# Mutating a minibinder against very short patch repair endonuclease

The site on bacterial very short patch repair endonuclease poses a mixed chemical problem. Aromatic rings lie among lysines and polar groups, spread over helices and loops, so a binder has to cover nonpolar surface without stranding charges away from water.

Target sequence: MDVHDKKTRSFNMSQIKSSGTKPEKTVRSLCHKLGLRFRLNRTIHGTKPDLVLVSRKLAVFVHGCFWHSHNCKFGNVYPKTNAIFWAEKRQRTLERDFQNIKNLEENSWSALVIWECDLKDLDKTQKIILDKISTLF

Starting binder, a helical chain of 66 residues: SDEEAIKALKKALKNVDDDDKLAVGVKLVDILILKGRKDEILEVIEFMKEKGLYSFAEIHEEMLNA

Predicted starting complex, target first:
Amino acid sequence: MDVHDKKTRSFNMSQIKSSGTKPEKTVRSLCHKLGLRFRLNRTIHGTKPDLVLVSRKLAVFVHGCFWHSHNCKFGNVYPKTNAIFWAEKRQRTLERDFQNIKNLEENSWSALVIWECDLKDLDKTQKIILDKISTLF
Amino acid sequence: SDEEAIKALKKALKNVDDDDKLAVGVKLVDILILKGRKDEILEVIEFMKEKGLYSFAEIHEEMLNA
Repeated sequence: MDVHDKKTRSFNMSQIKSSGTKPEKTVRSLCHKLGLRFRLNRTIHGTKPDLVLVSRKLAVFVHGCFWHSHNCKFGNVYPKTNAIFWAEKRQRTLERDFQNIKNLEENSWSALVIWECDLKDLDKTQKIILDKISTLF
Repeated sequence: SDEEAIKALKKALKNVDDDDKLAVGVKLVDILILKGRKDEILEVIEFMKEKGLYSFAEIHEEMLNA
């Protein structure tokens, strides 16, 4: 039980499960393991990031690859049934994504997008986060 | 037949690598929608959530509720 309790409280890359867990919760757990302070449920310049690193002026968005039309195996899927519905929803999402980035950058905030497909490899996701932070002041 | 296709796609969905499950799931749900088999669509949605494909699940949940 002590090992389970310790592993439950400690973030461990080998213990992260993407199945059954919402992507934003996975990213939150990873940021916690990295020792990063973050806030949730904040509106920043009209955008609603999944989490915010306030001290670094960094807004983090966790994107589903299908919904946000990522150019990857998961985003390049096109249902035939209700195709117009999907195309319209995905297009509105792309427009909102673009506007969010623009709003943040115009106000001296940075944005980081973490894709659902990147969460399949948590070592890679960690590197993405750390590389982004290293470019901030 | 459509029943044979549904059975084959359900088997494929369980057996393919997680990276390929999205494409199989979309094909399966496309047929299930045309057949009005909502309960089976919900089962696929829950399976895909378990495999970490939340964007698939959220989109199809929204479509079913529209």

All structures and binding effects here come from computer prediction, with none measured. Each candidate is compared with the template, the best design so far. The first template is the starting binder, which has no reliable placement on the target.

## Candidate 1: D20E/E50D/L53I

These conservative mutations affect helix 2, helix 3 and the following loop, none of which has dependable contacts yet. The combination is predicted to be neutral. The binder remains unplaced, and the template stays.

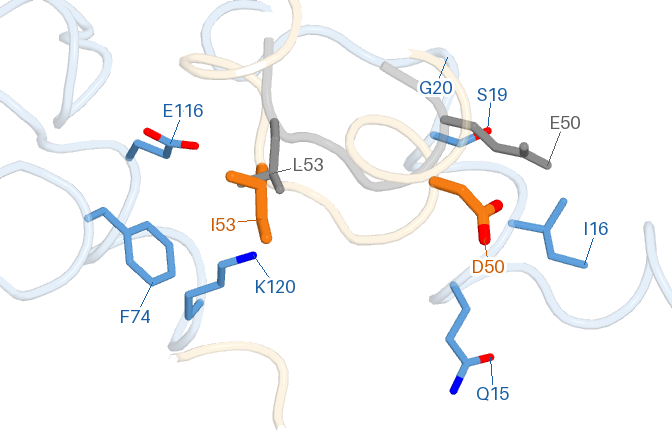
L53I and E50D near target S19, G20, F74 and E116, with old side chains gray, new ones orange and target residues blue. Each close-up shows one of several predicted models, with close polar atoms joined by dashes; the text goes by what most predictions agree on, which may be fewer bonds.

## Candidate 2: F47Y

The mutation adds a hydroxyl to a helix 3 ring with no established target partner. The prediction is essentially unchanged. No trustworthy pose emerges, so F47 is retained.

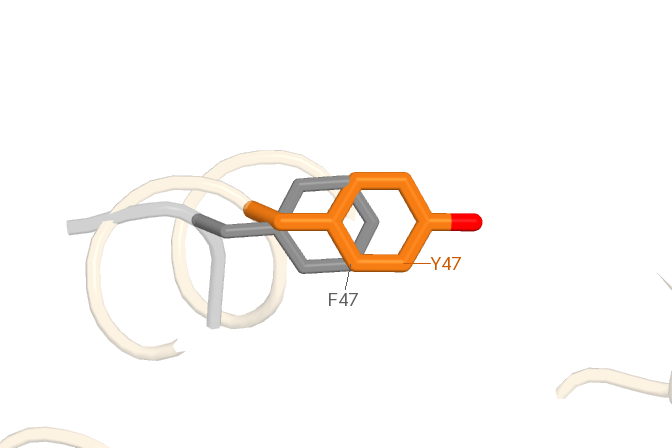
F47Y, with no target residue close enough to draw.

## Candidate 3: L34I

L34, in helix 2 of the still unplaced binder, becomes its beta-branched isomer. The candidate comes out level in the prediction. Its position on the target is equally uncertain, and it is set aside.

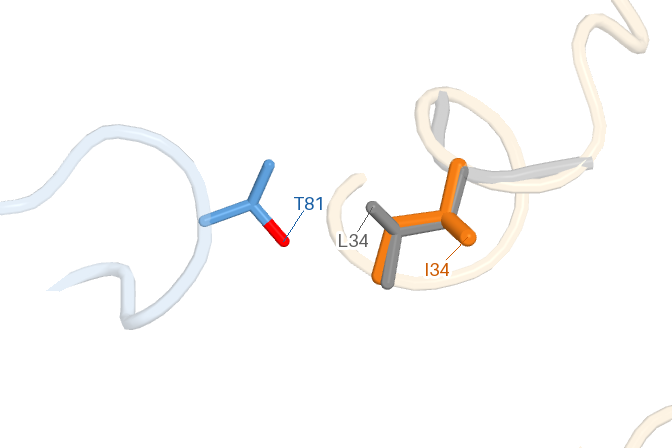
L34I near target T81, with the old binder laid onto the new pose.

## Candidate 4: I33T/L34P/K51H

Neighbouring hydrophobic residues in helix 2 become threonine and proline, and a helix 3 lysine becomes histidine. None has known contacts. There is no appreciable predicted gain or loss, and the template stands. Proline usually disrupts helices, but a comparison between unplaced binders says little about its cost.

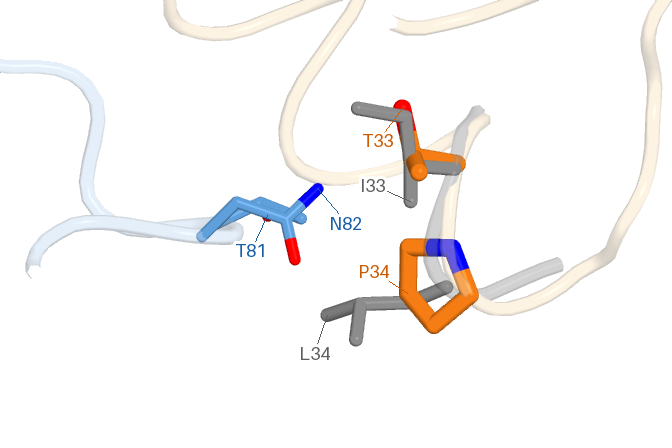
I33T and L34P near target T81 and N82.

## Candidate 5: L34F/E50Q/Y54L

Helix 2 gains a ring, helix 3 loses a charge and helix 4 loses a ring, all at positions without defined partners. This is a poorer predicted binder and is dropped. It also lacks a reliable pose, so contacts cannot explain the decline.

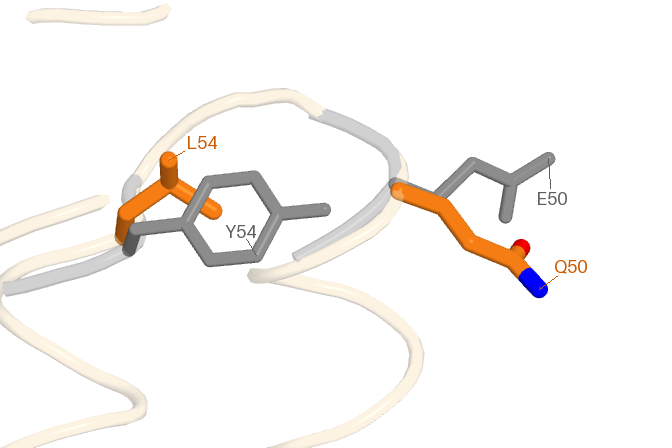
Y54L and E50Q, with the old binder laid onto the new pose and no target residue in range.

## Candidate 6: F56Y

F56 in helix 4, so far without an assignable contact, gains a hydroxyl. The modelled interaction gets much stronger, and this candidate becomes the template.

The binder now takes a defined position, with helices 2 and 4 facing the target and Y56 against target F74. Tyrosine may suit a partly exposed spot, offering a ring for packing and a polar tip for water. No hydrogen bond from Y56 to the target appears, however, so the size of the effect is not fully explained.

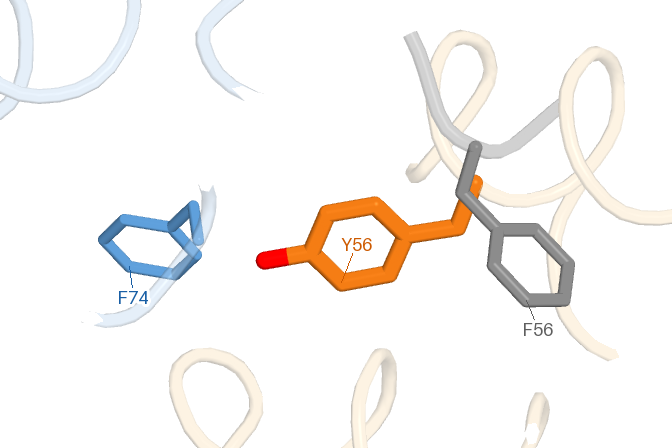
F56Y beside target F74.

## Candidate 7: Y54I

Y54, at the start of helix 4, rests on target G20. Replacing it with isoleucine brings a large predicted loss, and Y54 stays.

The binder shifts. I54 makes a backbone hydrogen bond to target E116, binder D30 trades its contacts with target K80 and T81 for hydrogen bonds with N82, and binder L22 leaves target V77. Glycine exposes the backbone, which a flat ring probably covers better than a short, branched side chain.

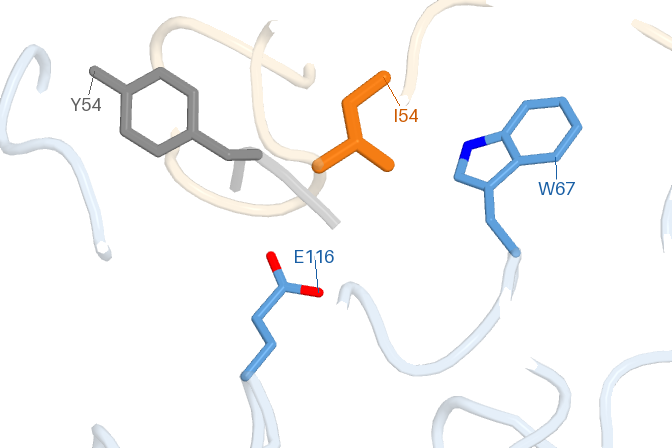
Y54I near target W67 and E116, with the old binder laid onto the new pose.

## Candidate 8: I59W

I59 in helix 4 packs against target F66 and W67. With tryptophan here, the candidate comes out far behind in the prediction and is discarded.

W59 reaches target W67, F85 and W86 but leaves F66. As the pose moves, binder D19 loses its salt bridge to target K120, and binder E62 comes off target W67. The indole seems too bulky to fit without displacing the binder.

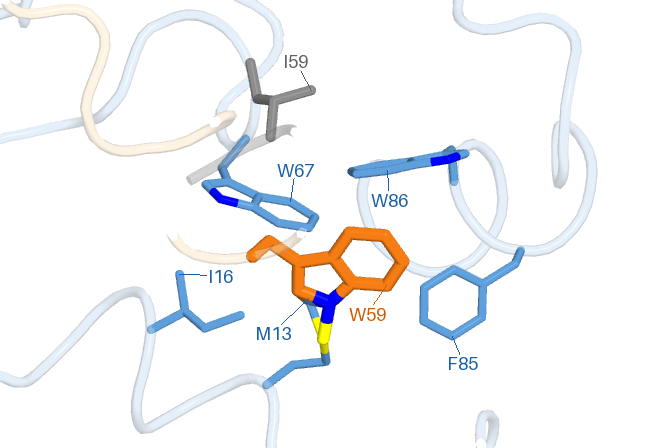
I59W near target W67, F85 and W86, with the old binder laid onto the new pose.

## Candidate 9: Y56K

Lysine replaces the helix 4 ring that lies against target F74. The mutation is predicted to be strongly deleterious, so Y56 remains. The binder no longer settles reliably. A flexible cation is probably a poor substitute for ring packing, although the earlier phenylalanine shows that a ring alone is insufficient.

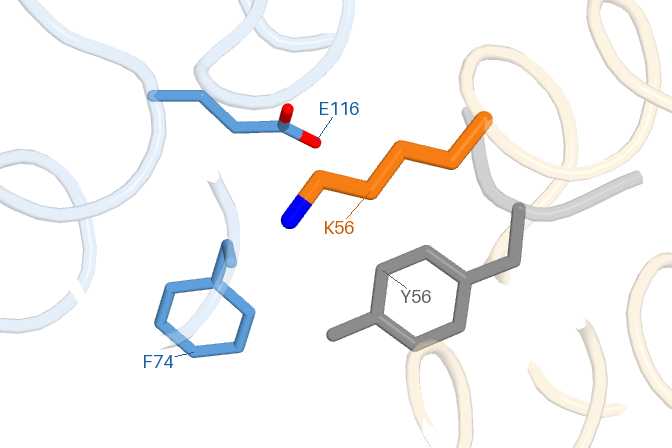
Y56K near target F74 and E116, with the variant laid onto the earlier pose.

## Candidate 10: L34K/G52E/S55M

In the template, L34 packs against target T81, loop residue G52 grazes target G20, and S55 in helix 4 hydrogen-bonds to target E116. The modelled interaction gets weaker, and the set is rejected.

K34 has no lasting partner, E52 skims target S19 and G20, and M55 only brushes target W67 and E116. Losing the serine hydroxyl or the leucine packing could each contribute, but the effects cannot be separated.

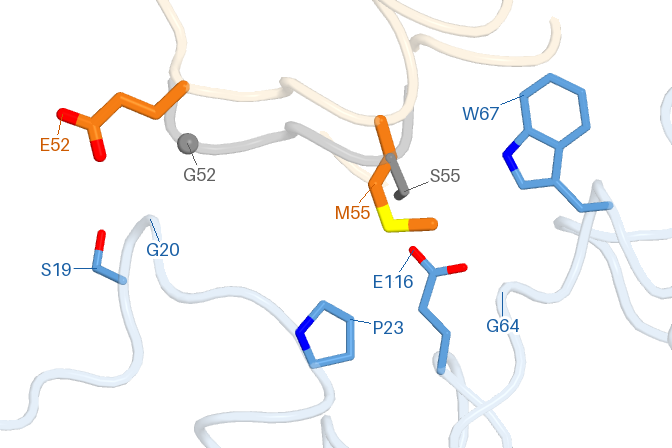
S55M and G52E near target S19, G20, W67 and E116.

## Candidate 11: D20K

The mutation reverses the charge of a helix 2 residue that forms a salt bridge with target K73. The result is a much poorer predicted binder, and D20 is kept.

K20 finds no steady partner. Binder D19 also loses its bridge to target K120, and binder A66 leaves target N82. Repulsion from the target's lysines plausibly loosens the whole arrangement.

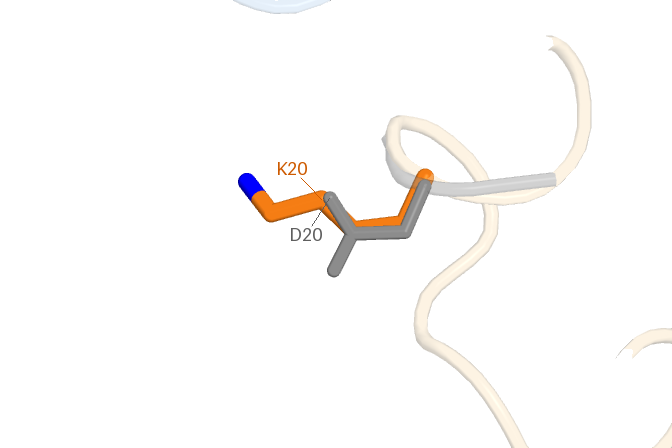
D20K, with the old binder laid onto the new pose and no target residue near enough to draw.

## Candidate 12: A23V/V26K/A66S

In helix 2, A23 grazes target V77, while V26 packs against V77 and P79. The terminal A66 rests on target N82 and F85. Together the mutations cause a large predicted loss, leaving the template in place.

The pose becomes unreliable. Putting a charge on the nonpolar valine and proline patch is a likely cause, though V26K is not tested alone.

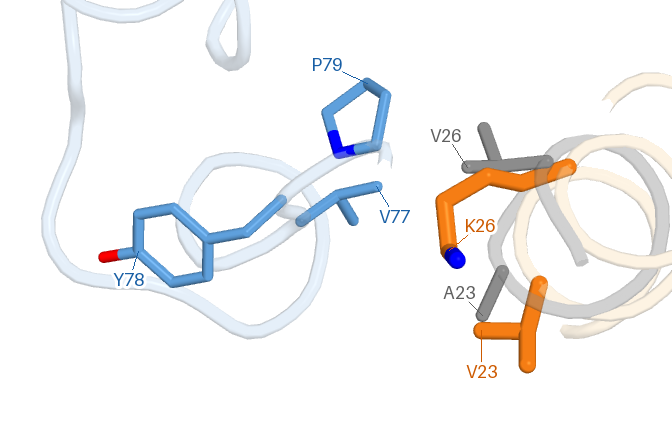
V26K and A23V near target V77, Y78 and P79.

## Candidate 13: L22W

L22 in helix 2 contacts target V77, and tryptophan greatly enlarges it. The candidate comes out behind in the prediction and is not adopted.

W22 touches target F66, F74 and V77 and hydrogen-bonds to the F74 backbone, while binder D19 gains a salt bridge to target K73. These additions do not explain the outcome; the larger ring may bring strain.

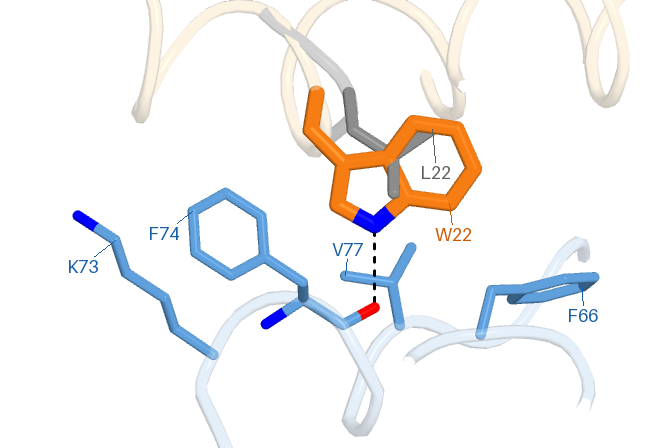
W22 of the L22W mutation among target F66, K73, F74 and V77.

## Candidate 14: D19R/I33M/E62P

In helix 2, D19 lies against target K73, F74 and K120, forming a salt bridge with K120, and I33 touches target T81. In helix 4, E62 packs against target W67 and W86 and pairs with K89. The modelled interaction gets far weaker, and the template is unchanged.

No dependable pose survives. Both acids are gone, arginine would face lysines, and proline may distort helix 4. The blame cannot be assigned to one mutation.

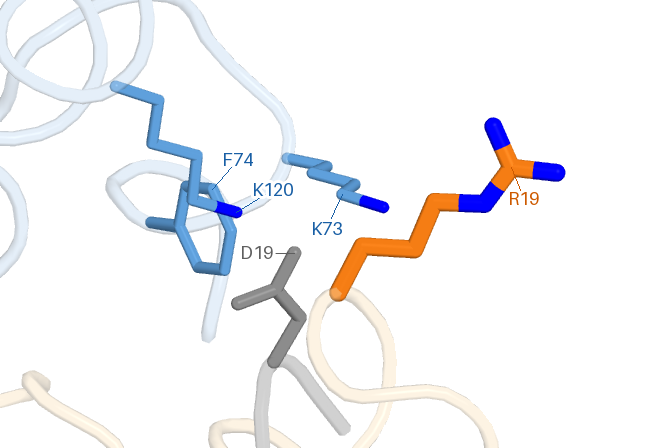
D19R near target K73, F74 and K120.

## Candidate 15: Y56K/M63Y/A66E

Y56 contacts target F74, M63 in helix 4 packs against target P79 and W86, and A66 meets target N82 and F85. The combination is predicted to be highly deleterious and is dropped.

The binder adopts a different pose, with Y63 on target H32, E66 just reaching target R37, and K56 unpartnered. Y56K alone already gives a large predicted loss, so little can be concluded about its companions.

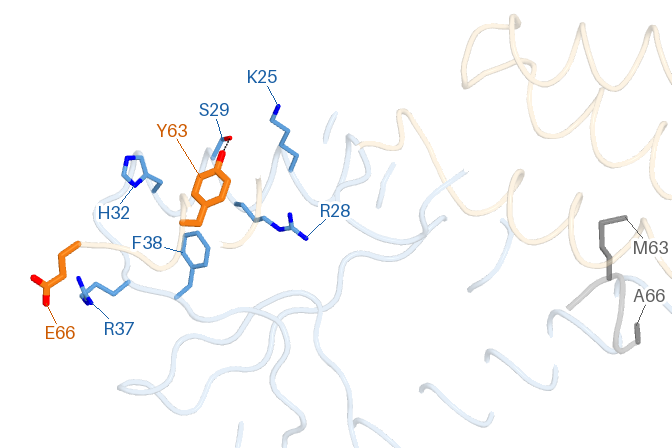
M63Y and A66E near target H32 and R37, with the old binder laid onto the new pose.

## Candidate 16: K27E/H60F/L64K

K27 is in helix 2, and H60 and L64 are in helix 4. None touches the target steadily. This candidate is a better predicted binder and becomes the template, carrying all three mutations alongside Y56.

The new residues make no persistent target contacts either, so the interface offers no direct explanation. E27 might complement the lysine-rich site from a distance, F60 might improve internal packing, and K64 might suit solvent better. None is tested separately.

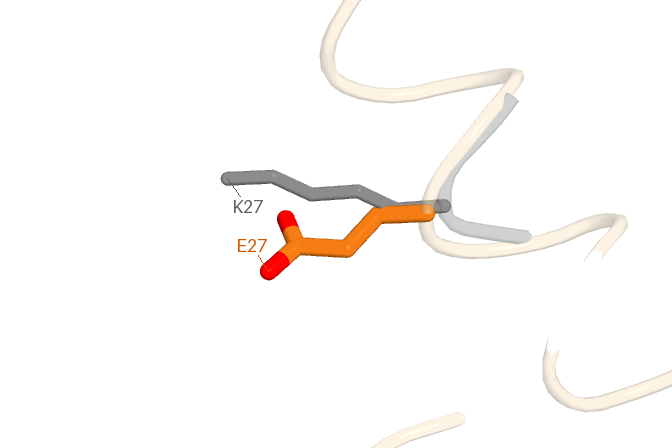
K27E, with no target residue within drawing range.

## Candidate 17: D19I

In the new template, D19 packs against target F74 and K120 and retains its salt bridge to K120. Isoleucine produces a large predicted loss, so the aspartate stays.

I19 still touches target F74 but no longer engages K120. This single mutation suggests that nonpolar contact cannot replace the charge pair.

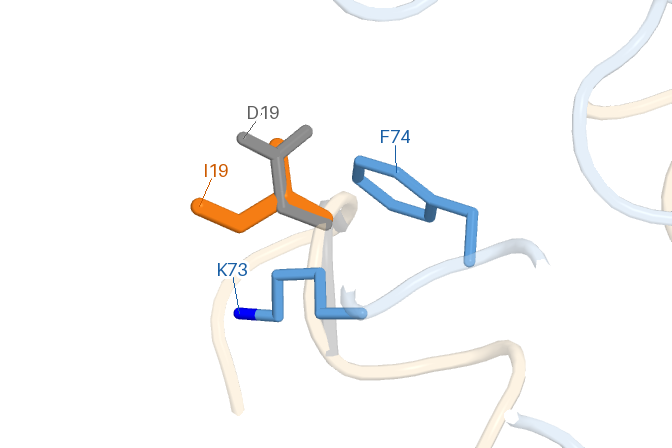
D19I near target K73 and F74, with the old binder laid onto the new pose.

## Candidate 18: D19E/I33K/Y56H

D19 pairs with target K120, I33 packs against target T81, and Y56 now only brushes target F74. The candidate falls far behind in the prediction and is rejected.

E19 forms salt bridges with target K73 and K120, K33 still meets T81, and H56 grazes F74. Binder D30 and L34 lose their packing on target T81, although D30 gains a backbone hydrogen bond there. Looser packing may contribute, but no mutation is isolated. Preserving the charge at binder position 19 is not enough in this combination.

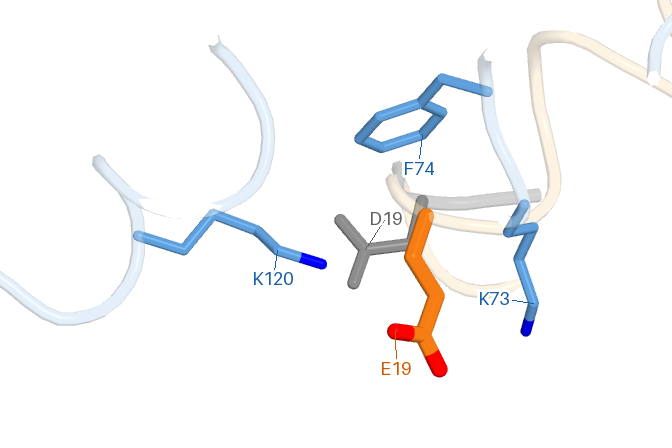
D19E near target K73, F74 and K120.

## Candidate 19: D20S/E62P/M63E

D20 pairs with target K73, E62 lies against target W67 and W86 while pairing with K89, and M63 covers target P79 and W86. The modelled interaction gets much weaker, and the template holds.

The binder takes another pose, in which none of the new residues keeps a steady target contact. Lost salt bridges, a proline within the helix and a charge replacing nonpolar packing are all plausible contributors.

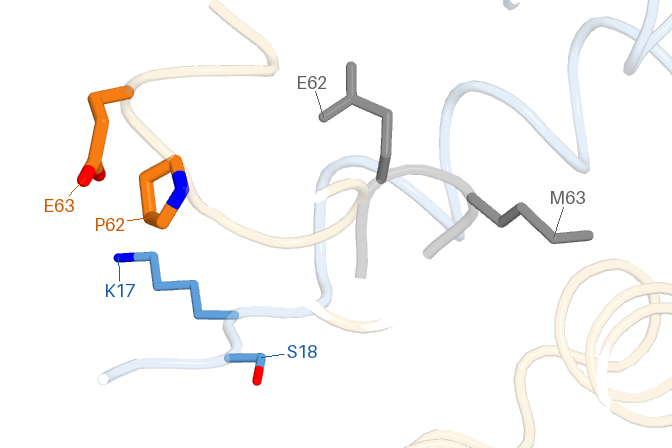
E62P and M63E near target K17 and S18, with the old binder laid onto the new pose.

## The best design

Candidate 16 is the best overall, carrying K27E/F56Y/H60F/L64K. It is a far better predicted binder than the start and has a confidently modelled interface.

Final sequence: SDEEAIKALKKALKNVDDDDKLAVGVELVDILILKGRKDEILEVIEFMKEKGLYSYAEIFEEMKNA

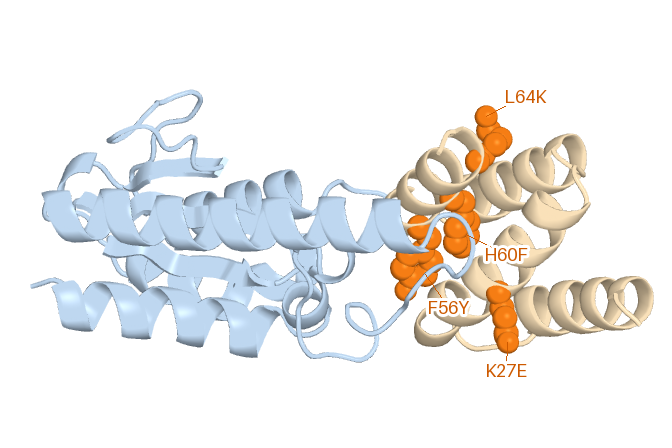
The whole final complex, with the target pale blue, the binder pale orange and side chains that differ from the start as orange spheres.

## What the predictions favor for this target

The predictions favor a binder with acids facing the target's lysines: D19 at K120, D20 at K73 and E62 at K89. Single mutations support the first two, while E62 is only changed in combinations.

Moderately sized nonpolar residues carry the packing. On helix 2, L22 and V26 cover target F74, V77 and P79, while I33 and L34 meet target T81. On helix 4 and the chain end, I59, M63 and A66 cover the target's F66, W67, P79, F85 and W86. Binder D30 hydrogen-bonds to target T81 and the K80 and T81 backbone, and binder S55 to target E116.

Tyrosine is favored at binder position 54, over target G20, and at 56, despite its light final contact with target F74. E27, F60 and K64 are supported only as a group.

The models argue against tryptophan at binder positions 22 and 59, removing the acid at 19 and reversing the charge at 20. With less certainty, they disfavor charges on the nonpolar patches and proline in helix 4. Extra contacts alone do not ensure a predicted gain.